Editing a minibinder against a STAS domain-containing protein

The target is a STAS domain-containing protein from Pseudomonadota, and its sequence, possibly a single domain of the protein, is: MSQMTVEDANTWHLSGELTFATVSALFAELHQRAQQTWPQTIDLRDVTHTDSAGLALLIELRRQTQNSPLVFRNLPTQMMTLANVHSVQALLI

The starting design is an 89-residue minibinder: MKKSLRKLIIEIFKDIIDYLKKKPGMDDEEYEKLMKKLSDIFESVDFEKNAEEFLDLVRELYAIARKYKSEDVEFGLRLVRRLIELKKN

Structure prediction before any mutation:
């Protein structure tokens, strides 16, 4: 299960799992809220588990916001380790 | 330094095939055929040919995802297609 909450106009929080089972619903929720505007920052400190689909979601979100790229903050150690294994850390920071 | 998305793309395909394996009705022969196709792509050294082979696999997996009505797999395939497009450029 994953959740997204709005901390303020500039920062959204993601929590729970960013995995193959959760990214479709999360993507839809993020885009529904982004119809007004994207935040500057997405905080990931409460993400508990990530797989390769979760990484792919973040990469796609950065691509979609390339004019003012999303800043991902507080990536959990598990997520950073997975990103390093796939040599995609630079696409997230 | 060049970035390669190849490893991430391959891992996502593996996750998709493993996810489909868990669905009721998918048999071991279909699973092994798909994993063999992925392994053959992994062993190829022709990176330009890899993009087309990955896209062929996307199309095959999309047909299977529709058969099992798996919206999660369909979405995963859209993500992997975007990564393939990034790698081509």
């Amino acid at each position: 299960m994953s959740q997204m909450t709005v901390e303020d106009a500039n920062t959204w929080h993601l929590s729970g799992e960013l995995t193959f089972a959760t990214v479709s619903a999360l993507f839809a929720e993020l885009h529904q809220r982004a119809q007004q505007t994207w935040p500057q920052t997405i905080d990931l400190r409460d993400v508990t588990h990530t797989d390769s689909a979760g990484l792919a979601l973040l990469i796609e979100l950065r691509r979609q916001t390339q004019n003012s790229p999303l800043v991902f903050r507080n990536l959990p150690t598990q997520m950073m380790t997975l990103a390093n294994v796939h040599s995609v850390q630079a696409l997230l920071i | 330094m060049k970035k390669s998305l190849r490893k991430l793309i391959i891992e996502i395909f593996k996750d998709i095939i493993d996810y489909l394996k868990k669905k009721p009705g998918m048999d071991d022969e279909e699973y092994e055929k798909l994993m063999k196709k992925l392994s053959d792509i992994f062993e190829s050294v022709d990176f330009e040919k890899n993009a087309e082979e990955f896209l062929d696999l996307v199309r095959e997996l999309y047909a299977i995802a529709r058969k099992y009505k798996s919206e999660d797999v369909e979405f995963g395939l859209r993500l992997v297609r975007r990564l393939i497009e990034l790698k081509k450029n």

The site on the target is mostly helical. It includes a nonpolar stretch formed by F20, V23, F27, A56, L57 and I59, with the charged D51, E60 and R63 and the polar S52 and H86 nearby. The binder meets it with two helices. Helix 1 runs past target H86, S52, D51 and F20, while helix 4 reaches from target F20 across F27 and L57 to I59 and E60.

Every structure and outcome here comes from computer prediction, with no laboratory measurement behind it. Each step edits the current lead, initially the starting design, and is compared with it. Edits always refer to binder residues.

1. L83T, in helix 4, is computed to be strongly unfavorable. The original leucine rests against target I59, whereas the threonine variant cannot be placed on the target with confidence. Threonine is shorter, more polar and less suited to a helix, so it probably cannot maintain this hydrophobic contact. The starting design remains the current lead.

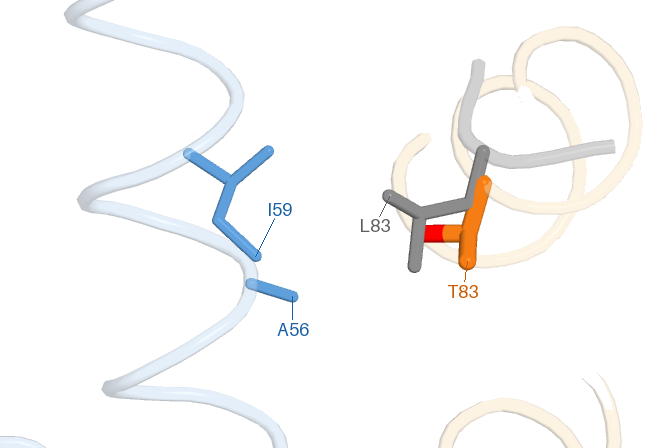
L83T beside target A56 and I59, with the old side chain in gray, the new one in orange and target residues in blue. Here and below, any dashes link polar atoms that lie close in one sampled model; a bond that most other predictions lack is treated as absent in the text.

2. L8Q in helix 1, together with E71Q in helix 4, is expected to reduce affinity sharply. L8 lies against target S52 and H86, and E71 only grazes target S24; neither glutamine keeps a consistent contact. The binder shifts, losing the hydrogen bond from its K7 to the backbone of target V85 and the contacts of its E11 with target S52 and H86. Binder F47, L79 and V80 now meet target H86, V23 and A53, respectively. Making the leucine polar is the likelier cause, though the edits are not tested apart. Both are discarded.

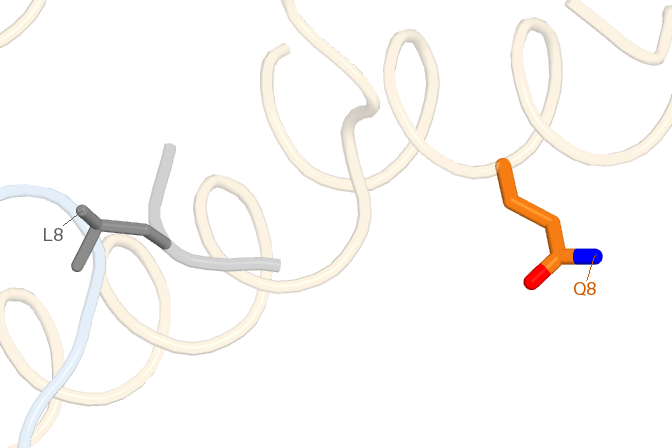
L8Q, with the old binder laid onto the new pose and no target residue near enough to be drawn.

3. The helix 4 pair E71M and F75Y is computed to be highly unfavorable. E71 is peripheral, but F75 sits among target V23, S24 and F27, and the variant has no reliable bound arrangement. Tyrosine keeps the ring while adding a hydroxyl that may lack room or a hydrogen-bond partner. The methionine could also contribute, and neither edit is kept.

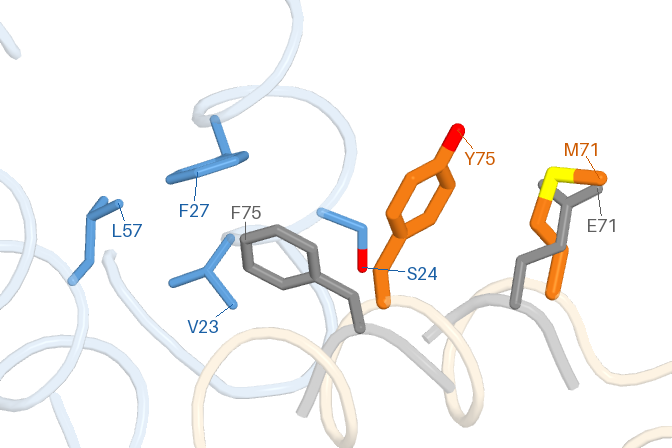
F75Y and E71M, shown with target V23, S24, F27 and L57.

4. F75E alone is expected to cause a large drop in affinity. The phenyl ring against target V23, S24 and F27 gives way to a carboxylate, and no dependable complex emerges. Burying a charge among nonpolar groups costs it its surrounding water, which, along with the lost ring, plausibly explains the result. F75 stays.

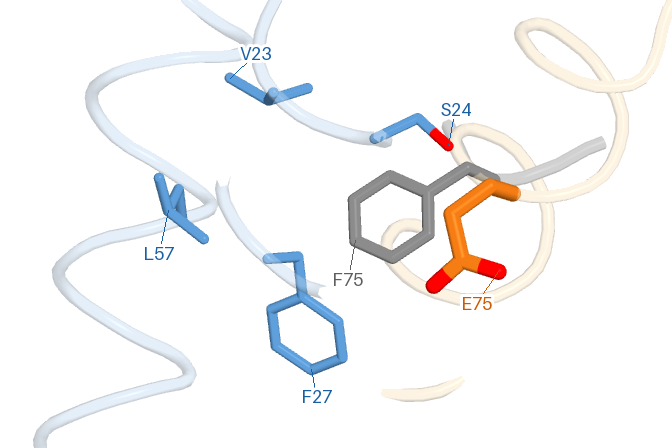
F75E near target V23, S24, F27 and L57.

5. L5N and I16V in helix 1, combined with D72F in helix 4, are computed to be very unfavorable. L5 brushes target V88 and L91, while I16 and D72 both touch target F20. After the edits, the binder's position is uncertain. Asparagine might destabilize helix 1, valine offers less surface, and phenylalanine might crowd F20, but this step cannot separate those possibilities. The current lead is unchanged.

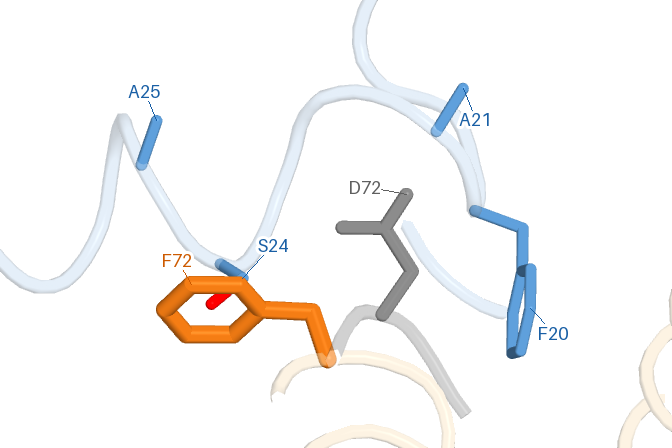
D72F with target F20, A21, S24 and A25, the variant laid onto the earlier design's pose.

6. With L8N and E11R, affinity is expected to fall steeply. Both original helix 1 residues contact target S52 and H86, and the variant finds no convincing placement. As in step 2, a polar amide replaces L8, suggesting that this position needs a nonpolar side chain. The charge reversal at position 11 may matter as well. Neither edit is adopted.

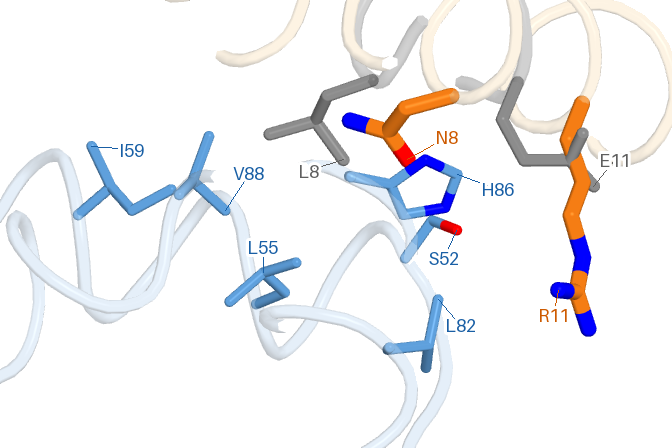
L8N and E11R among target S52, L55, I59, L82, H86 and V88.

7. V73E, in helix 4, is computed to be markedly unfavorable. The valine touches target F20, but with glutamate no trustworthy complex is predicted. A negative charge is probably hard to accommodate so close to that aromatic ring, and it might also disturb the binder's own packing. The edit is dropped.

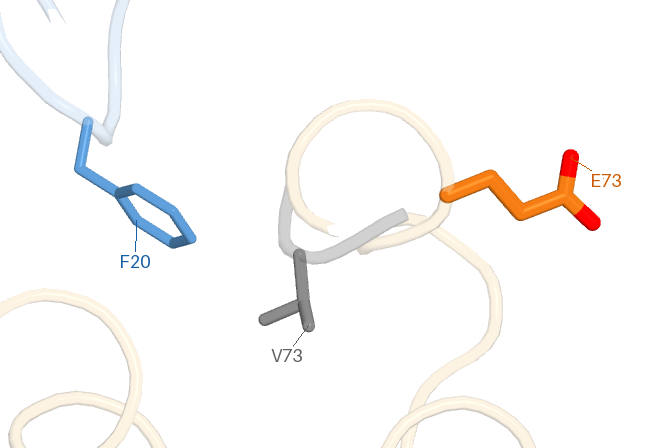
V73E beside target F20, the variant laid onto the earlier design's pose.

8. I12L, in helix 1, is expected to enhance affinity. Isoleucine contacts target S52, while leucine reaches both S52 and A53. The two side chains are isomers, but leucine branches farther from the backbone and is more comfortable in a helix. Its shape seems to fit these small target residues better. This variant becomes the current lead.

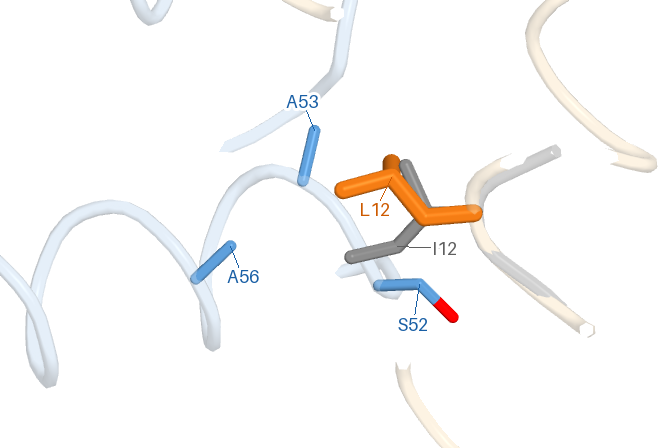
I12L next to target S52, A53 and A56.

9. M1D, at the binder's N-terminus, and D15M, in helix 1, are together computed to be favorable. Position 1 exchanges a contact with target L91 for a glancing one with S87. D15 sits near the like charge of target D51, whereas methionine lies against both D51 and F20. Binder F75 also gains target L57, while binder K7 loses its contact with target H86 and L8 loses target S52. Replacing charge repulsion with a flexible nonpolar chain is an attractive explanation, although D15M is not tested alone. Both edits enter the current lead.

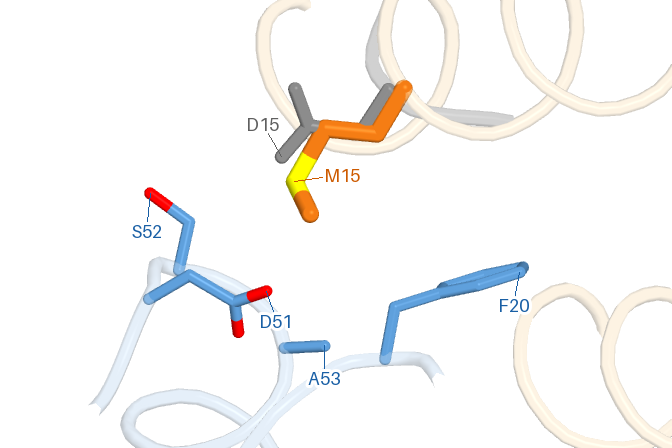
D15M with target F20, D51, S52 and A53.

10. I16V, now on its own, is expected to leave affinity essentially unchanged. Either side chain reaches from helix 1 to target F20, so the extra carbon of isoleucine appears dispensable. This points toward L5N or D72F as the trouble in step 5, although the background has since changed. The current lead keeps I16.

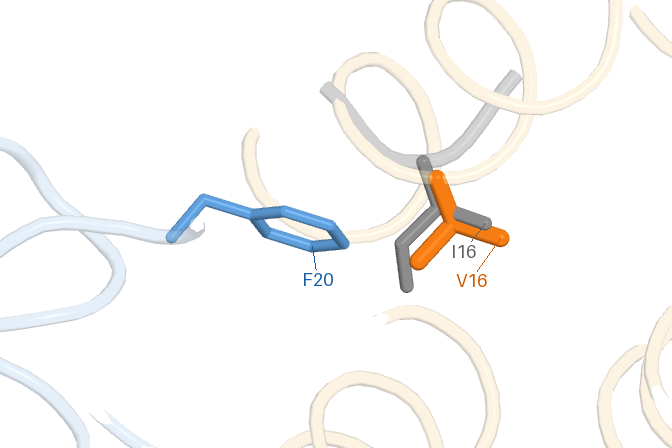
I16V beside target F20.

11. S4R, early in helix 1, is computed to be about neutral. Serine touches target S87 and hydrogen-bonds to the backbone of target H86 and S87. Arginine keeps the S87 contact without those bonds. They may be worth little at this edge of the site, or the longer chain may compensate for them. S4 is retained.

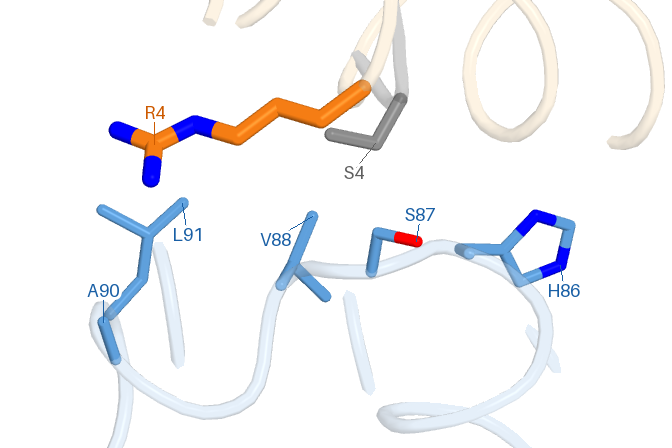
S4R near target H86, S87, V88, A90 and L91.

12. L8Y and E11L in helix 1, with L79S in helix 4, are expected to reduce affinity greatly. In the current lead, L8 meets target L55 and H86, E11 meets H86, and L79 spans target A56, L57 and E60. The variant yields no credible docking. Serine would leave much of the surface under L79 uncovered, and tyrosine may be too bulky for position 8, but no single edit can be blamed. All three are set aside.

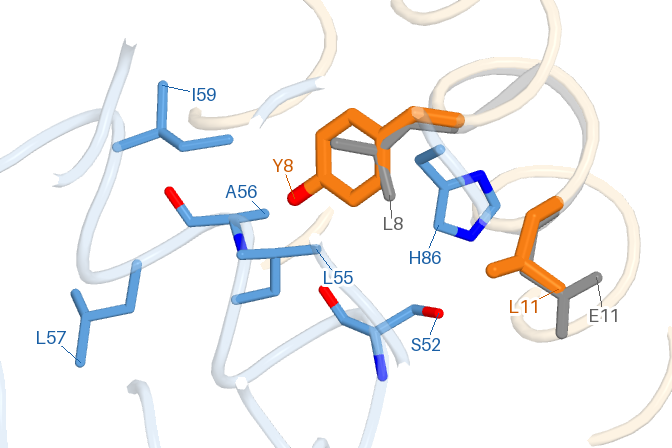
L8Y and E11L with target S52, L55, A56, L57, I59 and H86, the variant laid onto the earlier design's pose.

13. K88A, at the end of helix 4, makes no appreciable difference to predicted affinity. Neither lysine nor alanine holds a steady contact with the target, which fits a position outside the interface. The edit is not carried forward.

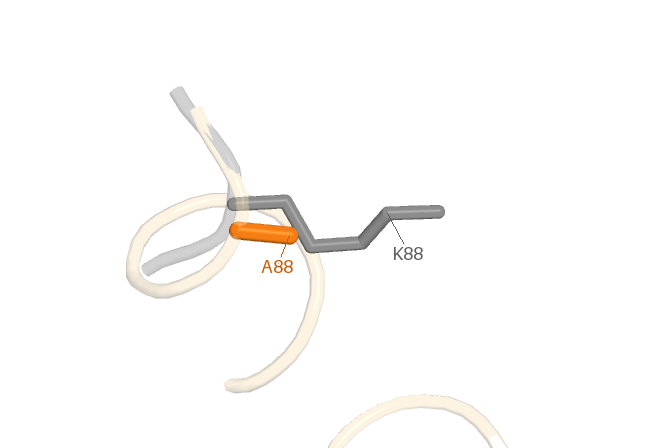
K88A, with no target residue close enough to be drawn.

14. The helix 4 edits F75I, L79V and R82D are computed to be strongly unfavorable as a set. Position 75 keeps target S24 and F27 but loses V23 and L57. Position 79 keeps target A56 and E60 and trades L57 for F27. R82 forms a salt bridge with target E60 and lies near the like-charged R63; aspartate reverses this, bridging to R63 while sitting near E60. Binder D72 gains target S24, and binder L86 gains target R63. The two smaller, beta-branched side chains both lose target L57, so poorer hydrophobic packing is a reasonable suspect. The current lead stands.

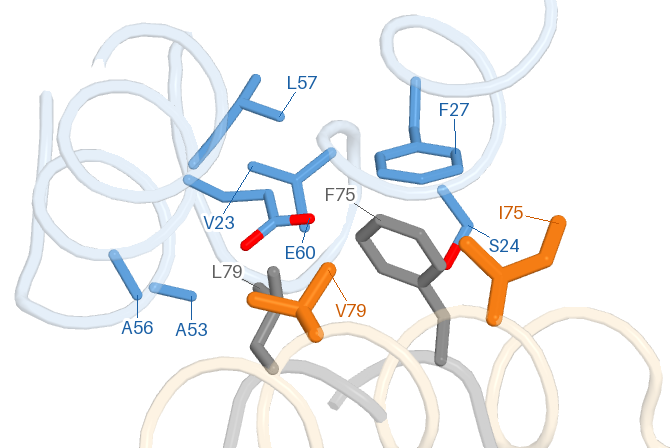
L79V and F75I with target V23, S24, F27, A53, A56, L57 and E60.

15. For E11T, the computed effect is negligible. Threonine touches target H86 from helix 1 just as glutamate does, so this contact seems to need neither a negative charge nor a long side chain. The current lead keeps E11.

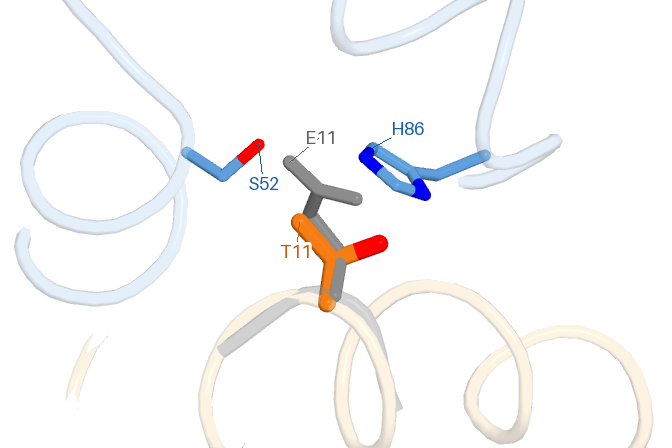
E11T near target S52 and H86.

16. V73A, G76V and R82D, all in helix 4, are together expected to enhance affinity. Alanine at position 73 only skims target F20, but valine at 76 makes a full contact with the ring that glycine hardly reached. Binder D72 also regains contact with F20. D82 again swaps the salt bridge with target E60 for one with R63. Better coverage of F20, or the removal of a flexible glycine from the helix, may explain the gain, but no edit is isolated. Since R82D appears here too, it is unlikely to account for step 14 by itself. All three edits join the current lead.

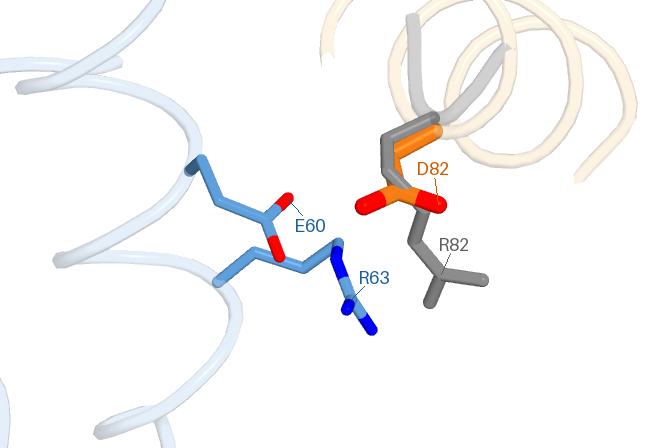
R82D with target E60 and R63.

The best design overall carries M1D, I12L, D15M, V73A, G76V and R82D. It is computed to be far more favorable than the starting design, and its interface is predicted with confidence. Its sequence is: DKKSLRKLIIELFKMIIDYLKKKPGMDDEEYEKLMKKLSDIFESVDFEKNAEEFLDLVRELYAIARKYKSEDAEFVLRLVRDLIELKKN

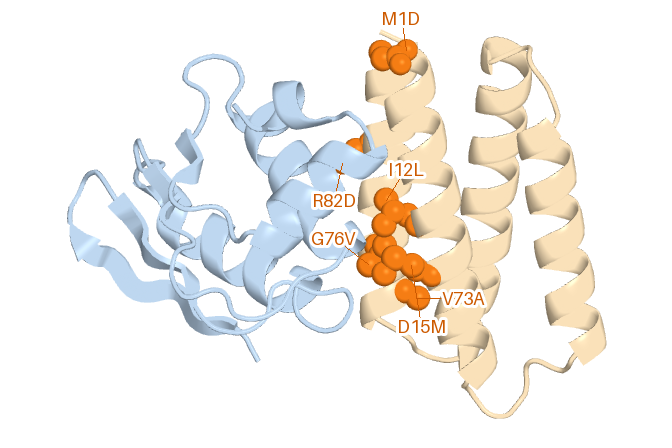
The whole final complex, with the target in pale blue, the binder in pale orange and side chains that differ from the start as orange spheres.

For this target, the predictions favor a largely nonpolar face on two helices. On helix 4, they favor phenylalanine at 75 against target V23, S24, F27 and L57, leucine at 79 over target A56 and L57, and leucine at 83 against target I59. On helix 1, they favor leucine at 8 beside target L55 and H86, and leucine at 12 over target S52, A53 and A56. Target F20 is ringed by binder M15, I16, Y19, D72 and V76, with the support for M15 and V76 coming only from combined edits.

There is more latitude at binder positions 4, 11, 16 and 88, each of which tolerates a substitution. Position 82 can form a salt bridge with either target E60 or R63. The predictions argue against glutamate at 73 or 75 and threonine at 83. Less directly, they caution against polar side chains at 8, smaller ones at 75 and 79, and a negative charge at 15, next to target D51.